Nanobody design against a DUF306 domain-containing protein from Roseobacteraceae

Target sequence: MSVRQDLHILQGATWQFSFVYLDGEGAAVDVSNYEGRLAIRADFSSSTEAYLTSTGGEVDGSITLGADGTVTLAMTAQDTTGLLDDLSELLVFGDMAYRAERFVEFIYDLKLIGDGTTVRALQGKVIVEREVTR

Starting nanobody, numbered sequentially along the chain: QVQLQESGGGLVQPGGSLRLSCAASGSTSSIYSMGWYRQDPGKGRELVALITSDGSTYYAGSVKGRFTISRDNAKNTVYLEMSSLKPEDTAVYYCNASISDTPLLIYAFWGQGTQVTVSS

Backbone model:
Amino acid sequence: MSVRQDLHILQGATWQFSFVYLDGEGAAVDVSNYEGRLAIRADFSSSTEAYLTSTGGEVDGSITLGADGTVTLAMTAQDTTGLLDDLSELLVFGDMAYRAERFVEFIYDLKLIGDGTTVRALQGKVIVEREVTR
Amino acid sequence: QVQLQESGGGLVQPGGSLRLSCAASGSTSSIYSMGWYRQDPGKGRELVALITSDGSTYYAGSVKGRFTISRDNAKNTVYLEMSSLKPEDTAVYYCNASISDTPLLIYAFWGQGTQVTVSS
């Protein structure tokens, strides 16, 4: 069962979040050979997504997986600056005149793939705070 | 370095009120926003409320209308006024501080937590 963990990302700042992946006995799992993937969306029906991965490519941030069980999620300042652009279609939803909100809510989950299984390690909300100073 | 000290938790009946406080000390001029998370045993942390240095606020939908976050910049203290408390608000409440301008979001700036228990 995945763990609820809400995340707070300040747009324009470097962002990092780390945890240790544990098995059912509470022991750290060597995840260095796992693959990690984190998806962010406004809701389930949104076609616009942001991704962090352990495998690189054209993504919105990175995941580092360690032999000691440490999982680190990271976005550079450039990544966090562009995050709302990647998700911007969600800011104009509906017929109402839209204004840039200081805080924007998204949902996410983190999957770890290894040992022949896929596990949703974390899930929750991502609260993106717009920067005031540009 | 920032140190955070929570207080104000306790046992209260449903419908009751509590005020949580979080005093920040150390390098407090680098704090951009402060907030409250809550955690049941064996679960992760839910973001409850945030307040920025300029006074903008965020509330989780589950507490909007019942909780109010505020800050006193002269005291480097943030408050969570909780009203109309429900049993599902029972949790350890943790204060968190986010540092602007750092190349690293500071993961470990958390208080020790204060227990809120809502039961009849």
């Amino acid at each position: 069962m995945s763990v609820r963990q809400d995340l707070h990302i300040l747009q324009g700042a470097t962002w990092q979040f780390s945890f240790v992946y544990l098995d059912g006995e509470g022991a750290a799992v060597d995840v260095s050979n796992y693959e990690g993937r984190l998806a962010i969306r406004a809701d389930f029906s949104s076609s616009t997504e942001a991704y962090l991965t352990s495998t690189g490519g054209e993504v919105d941030g990175s995941i580092t997986l360690g032999a000691d069980g440490t999982v680190t999620l990271a976005m550079t300042a450039q990544d966090t600056t562009g995050l709302l652009d990647d998700l911007s279609e969600l800011l104009v939803f509906g017929d109402m005149a839209y204004r840039a909100e200081r805080f924007v809510e998204f949902i996410y989950d983190l999957k770890l793939i290894g040992d022949g299984t896929t596990v949703r390690a974390l899930q929750g909300k991502v609260i993106v705070e717009r920067e005031v100073t540009r | 370095q920032v140190q955070l000290q929570e207080s104000g938790g306790g046992l209260v009946q449903p419908g009751g009120s509590l005020r949580l406080s979080c005093a920040a000390s150390g390098s407090t001029s680098s704090i951009y926003s402060m907030g409250w998370y809550r955690q049941d045993p064996g679960k992760g942390r839910e973001l409850v409320a945030l307040i920025t240095s300029d006074g903008s606020t965020y509330y989780a939908g589950s507490v909007k209308g019942r909780f109010t976050i505020s800050r006193d910049n002269a005291k480097n203290t943030v408050y969570l006024e909780m009203s109309s408390l429900k049993p599902e608000d029972t949790a350890v409440y943790y204060c968190n501080a986010s540092i602007s301008d750092t190349p690293l979001l500071i993961y470990a700036f958390w208080g020790q937590g204060t227990q809120v228990t809502v039961s009849s």

All structures and binding outcomes here are computed predictions, not measurements.

1. What happens with valine in place of the binder's Thr57, in CDR2? Result: Predicted binding is essentially unchanged, so the starting design remains the running best. Both side chains only graze the target's Phe103, which suggests that the threonine hydroxyl contributes little.

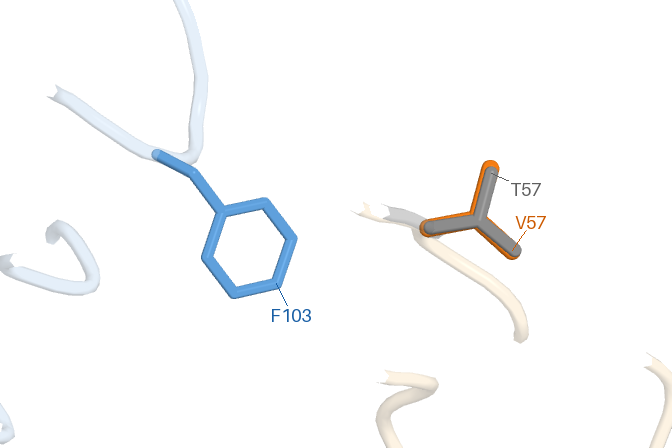
Valine in place of Thr57 near Phe103, with the old side chain gray, the new one orange and target residues blue. Dashes in these pictures mark polar contacts in a single prediction; some don't hold up in repeat predictions, and the text doesn't count them.

2. How does the binder fare with leucine in place of Thr52, in CDR2? Result: The substitution is computed to be unfavorable and is dropped. Leucine keeps threonine's packing against the target's Arg102 and Phe103 and also reaches Glu129, but the binder's Tyr32 stops packing on that glutamate. The larger side chain may crowd its neighbor.

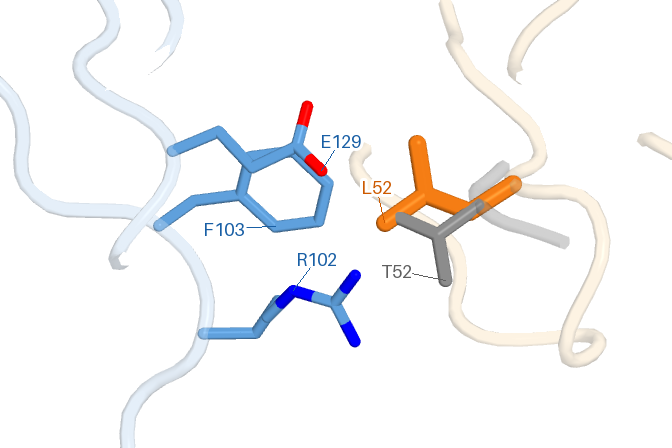
Leucine in place of Thr52, with the target's Arg102, Phe103 and Glu129.

3. What is the effect of tryptophan in place of Tyr58, in CDR2? Result: This candidate is predicted to bind better and becomes the running best. Like tyrosine, tryptophan rests against the target's Phe103 and Ile127 and hydrogen-bonds to Glu105. The partners are the same, but the broader ring plausibly covers this hydrophobic strand surface more fully.

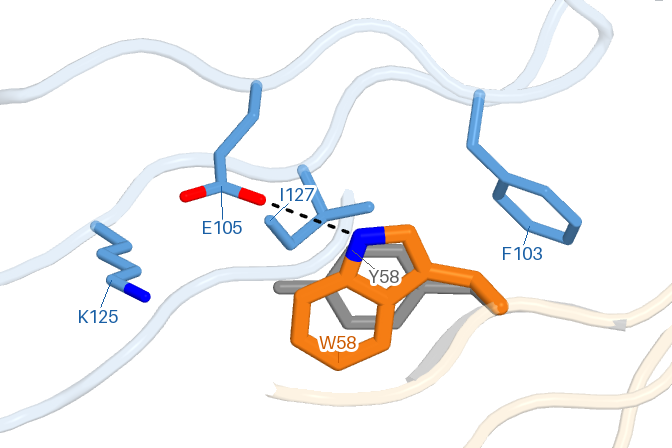
Tryptophan in place of Tyr58, with the target's Phe103, Glu105, Lys125 and Ile127.

4. What follows from tyrosine in place of Ser33 in CDR1 and proline in place of Leu50 in CDR2? Result: The pair is strongly disfavored by the calculation and is discarded. In the running best, Ser33 hydrogen-bonds to the target's Glu129, and Leu50 nestles against His8, Phe103 and Ile127. The candidate cannot be placed reliably on the target. Tyrosine may be too bulky, or proline may distort the binder's strand.

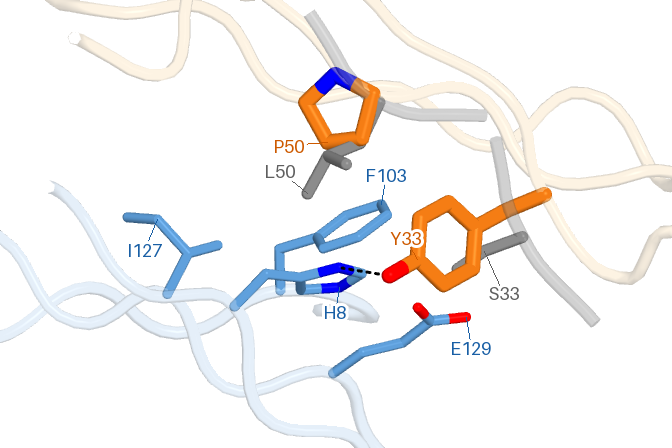
Tyrosine in place of Ser33 and proline in place of Leu50, with the target's His8, Phe103, Ile127 and Glu129.

5. What about tryptophan in place of Tyr32 in CDR1, with tyrosine in place of Leu50? Result: These substitutions are predicted to diminish binding sharply, and neither is kept. Tyr32 ordinarily lies against the target's Leu10 and Glu129, while Leu50 covers the neighboring hydrophobic patch. No dependable binding arrangement emerges, perhaps because one or both larger rings fail to fit.

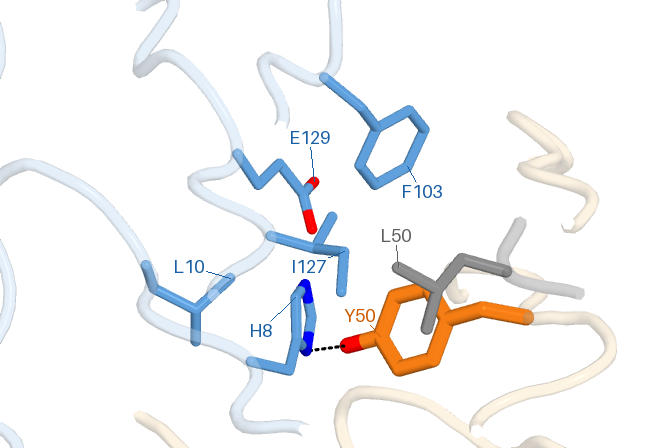
Tyrosine in place of Leu50, with the target's His8, Leu10, Phe103, Ile127 and Glu129.

6. How does CDR3 respond to glycine in place of both Leu104 and Ala108? Result: The change is expected to help, and both glycines enter the running best. Leu104 only brushes the target's Thr14, Trp15 and Gln16, whereas Gly104 forms main-chain hydrogen bonds with Thr14. Position 108 has no lasting contact before or after. Added flexibility may let CDR3 settle against the target's loop, though neither substitution is tested alone.

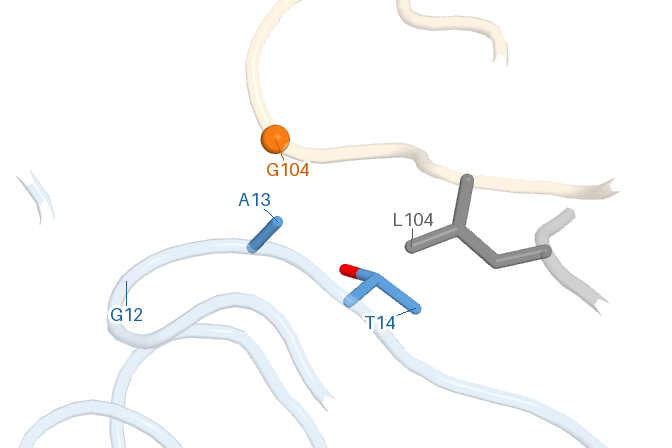
Glycine in place of Leu104, with the old binder laid onto the new pose beside the target's Gly12, Ala13 and Thr14.

7. Does valine in place of Ile106, in CDR3, make a difference? Result: The calculation finds little difference, and isoleucine stays. Both residues contact the target's Leu10 and Ala13, so the shorter branched side chain seems sufficient for this nonpolar spot.

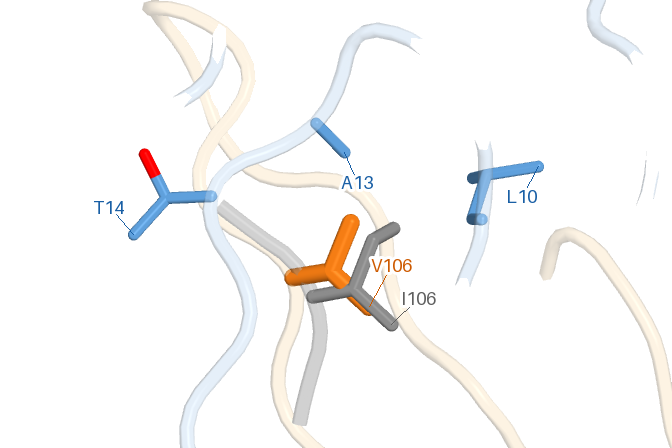
Valine in place of Ile106, with the target's Leu10, Ala13 and Thr14.

8. What happens with tryptophan in place of Tyr32, glutamine in place of Thr52 and aspartate in place of Ile106, one in each CDR? Result: The candidate is predicted to bind far worse and is set aside. Its position on the target is uncertain. The substitutions alter Tyr32's hydrogen bond to the target's Arg102, Thr52's packing on Arg102 and Phe103, and Ile106's packing on Leu10 and Ala13. A charge would probably suit that last, nonpolar site poorly, but any of the three could be responsible.

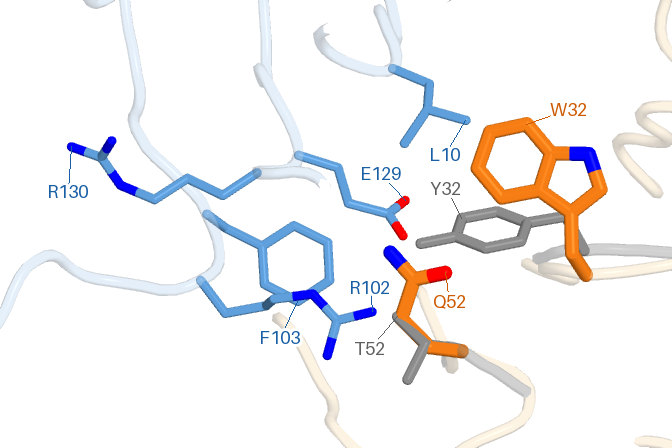
Tryptophan in place of Tyr32 and glutamine in place of Thr52, laid onto the earlier pose near the target's Leu10, Arg102, Phe103 and Glu129.

9. How does asparagine in place of Trp58, in CDR2, compare? Result: It is computed to be highly unfavorable, so tryptophan stays. No credible complex is obtained. A small polar amide presumably cannot cover the target's Phe103 and Ile127 as either aromatic ring does.

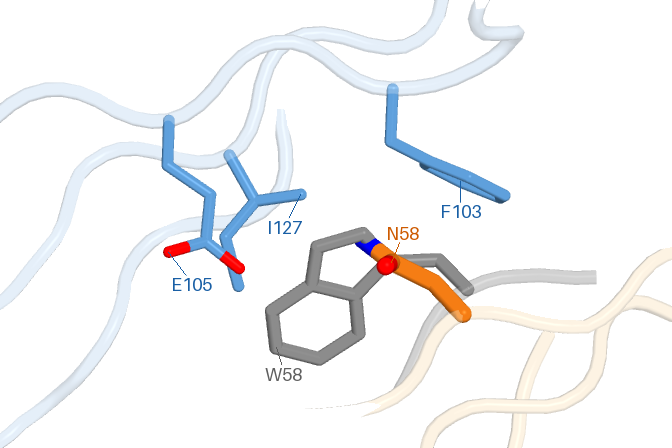
Asparagine in place of Trp58, with the target's Phe103, Glu105 and Ile127.

10. What comes of tyrosine in place of Ser33, with asparagine in place of Leu50? Result: The combination is expected to hurt badly and is not kept. The model finds no trustworthy fit. Asparagine is probably a poor substitute for leucine against the target's Phe103 and Ile127, but tyrosine also replaces the serine that bonds to Glu129, so the cause remains open.

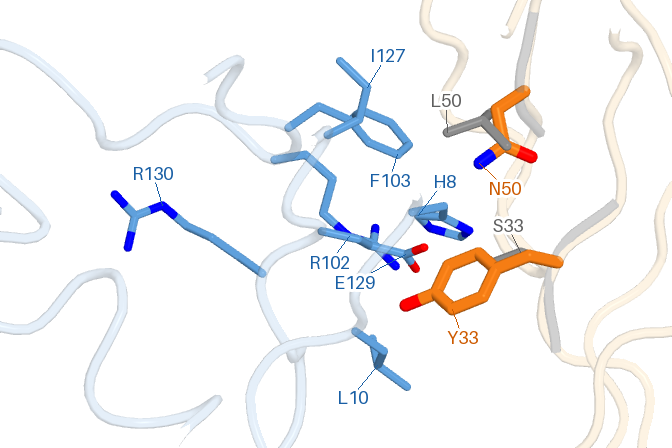
Tyrosine in place of Ser33 and asparagine in place of Leu50, laid onto the earlier pose near the target's His8, Phe103, Ile127 and Glu129.

11. What does proline in place of Ser33, in CDR1, do? Result: Predicted binding holds about level, and serine is retained. Proline trades the hydrogen bond to the target's Glu129 for packing against Leu10 and Glu129. That bond therefore seems replaceable, at least by a compact residue that makes other contacts.

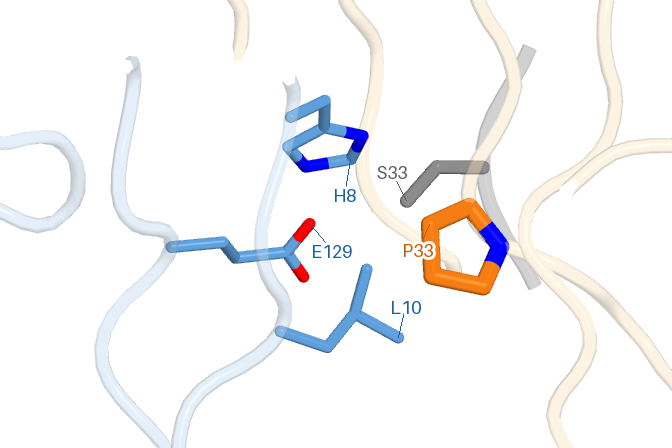
Proline in place of Ser33, with the target's His8, Leu10 and Glu129.

12. How does CDR3 fare with leucine in place of Ser98, glycine in place of Ser100 and valine in place of Ile106? Result: The trio is predicted to boost binding, and all three join the running best. Ser98 hardly reaches the target's His8, while leucine presses against both His8 and Leu10. Position 100 stays out of steady contact, and Val106 keeps Ala13 but gives up Leu10. In the binder's framework, Arg45 shifts a backbone hydrogen bond from the target's Arg4 to Gln5, while Tyr37 and Glu46 lose their packing on Asp6 and Arg4, respectively. Since Val106 alone is neutral, leucine's new packing is a plausible explanation, though Gly100 may contribute.

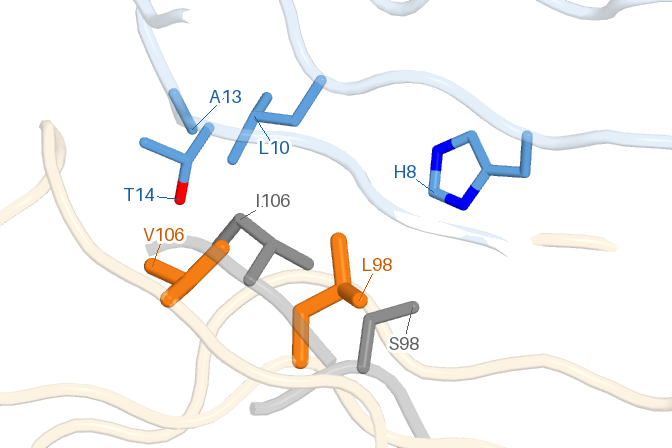
Leucine in place of Ser98 and valine in place of Ile106, with the target's His8, Leu10, Ala13 and Thr14.

13. What follows from arginine in place of Ser56 and serine in place of Thr57 in CDR2, plus arginine in place of Leu98 in CDR3? Result: The calculation disfavors this candidate, and the running best stands. Ser56 hydrogen-bonds to the target's Arg102, whereas Arg56 loses that bond and sets one positive charge beside another, a likely penalty. Ser57 still just skims Phe103, and Arg98 preserves the packing on His8 and Leu10. Framework bonds to the target's Arg4 and Gln5 also rearrange.

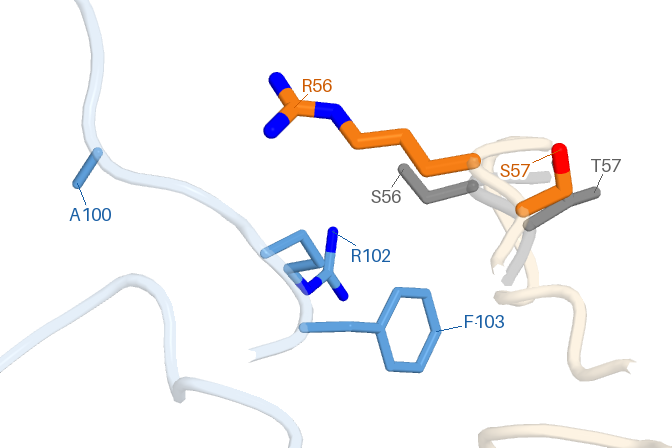
Arginine in place of Ser56 and serine in place of Thr57, with the target's Ala100, Arg102 and Phe103.

14. What about arginine in place of Ser56, with isoleucine in place of Leu98? Result: The binder is predicted to bind worse, and both substitutions are dropped. Arg56 again lies close to the target's Arg102. Ile98 contacts His8 but misses Leu10, which the binder's Tyr32 picks up. Charge repulsion fits both Arg56 candidates, although each also changes position 98.

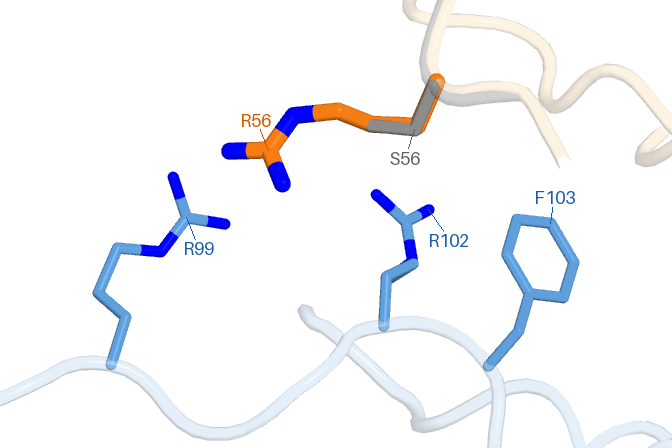
Arginine in place of Ser56, with the target's Arg99, Arg102 and Phe103.

15. What is the effect of alanine in place of Ser33 in CDR1, with histidine in place of Ser53 and asparagine in place of Asp54 in CDR2? Result: The set is computed to be very unfavorable and is discarded. No reliable docking is found. Alanine cannot reproduce serine's hydrogen bond to the target's Glu129, and neutral asparagine cannot form aspartate's salt bridge with Arg102. Ser53 has no stable contact to lose. The missing charge is a reasonable suspect, but it is not isolated.

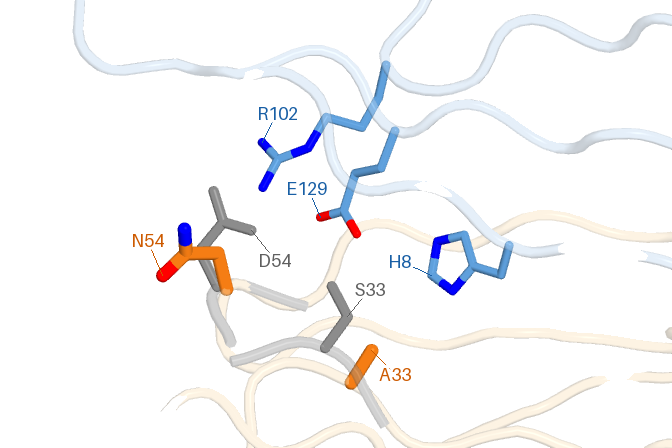
Alanine in place of Ser33 and asparagine in place of Asp54, with the target's His8, Arg102 and Glu129.

16. How does the binder respond to arginine in place of Ser53 in CDR2 and valine in place of Ile99 in CDR3? Result: The pair is computed to be roughly neutral and is not adopted. Neither position touches the target consistently before or after, which probably explains the tolerance.

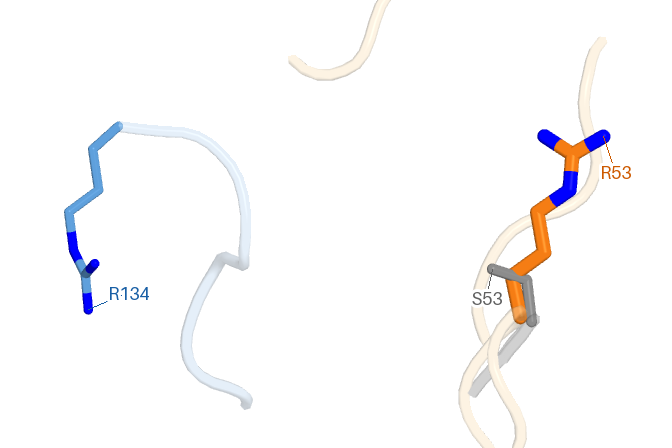
Arginine in place of Ser53, with the target's Arg134.

17. What happens with serine in place of Thr52 in CDR2, plus valine in place of Leu98 and isoleucine in place of Gly104 in CDR3? Result: Together they are predicted to diminish binding, leaving the running best as it is. Ser52 keeps the target's Arg102 and Phe103 but loses Glu129. Val98 loses Leu10 and scarcely meets His8. Ile104 lacks glycine's backbone bond to Thr14, and the binder's Leu105 also leaves Thr14. Any of these losses could matter.

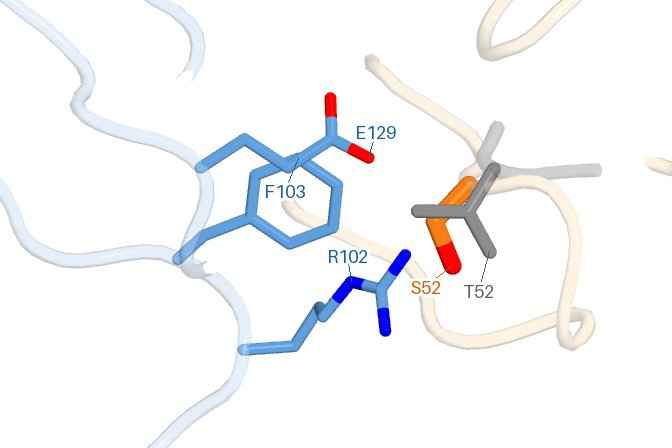
Serine in place of Thr52, with the target's Arg102, Phe103 and Glu129.

The best design overall comes from candidate 12 and carries Trp58, Leu98, Gly100, Gly104, Val106 and Gly108. It is predicted to bind far better than the start, with a confidently modelled interface.

Final sequence: QVQLQESGGGLVQPGGSLRLSCAASGSTSSIYSMGWYRQDPGKGRELVALITSDGSTWYAGSVKGRFTISRDNAKNTVYLEMSSLKPEDTAVYYCNALIGDTPGLVYGFWGQGTQVTVSS

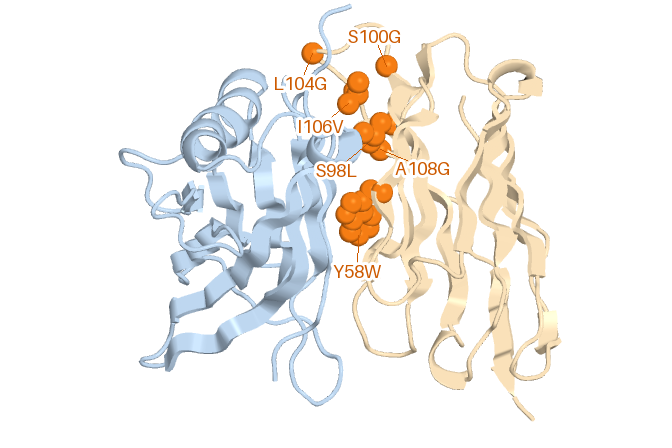
The final complex, with the target pale blue, the binder pale orange and side chains that differ from the start as orange spheres.

The predictions favor hydrophobic cover for the target's strands. A large aromatic at binder position 58, preferably tryptophan, covers Phe103 and Ile127 and bonds to Glu105. Leu50 shares that patch, and Leu98 spans His8 and Leu10. Around the target's Arg102, the favored set is an acidic Asp54, a small hydrogen-bonding Ser56 and a compact Thr52, while serine or proline at position 33 suits Glu129.

The target's loops are met largely by the binder's backbone. Framework residues Gly44, Arg45 and Leu47 bond along Arg4 to Asp6, and Gly104 pairs with Thr14, with nonpolar Leu105 and Val106 resting on Thr14 and Ala13.

The calculations argue against a small polar residue at binder position 58 and against leucine at 52. With less certainty, because these substitutions come in combinations, they also discourage a positive charge at 56, loss of the acid at 54, replacement of Leu50, bulkier rings at 32 or 33, a side chain at 104 and a charge at 106.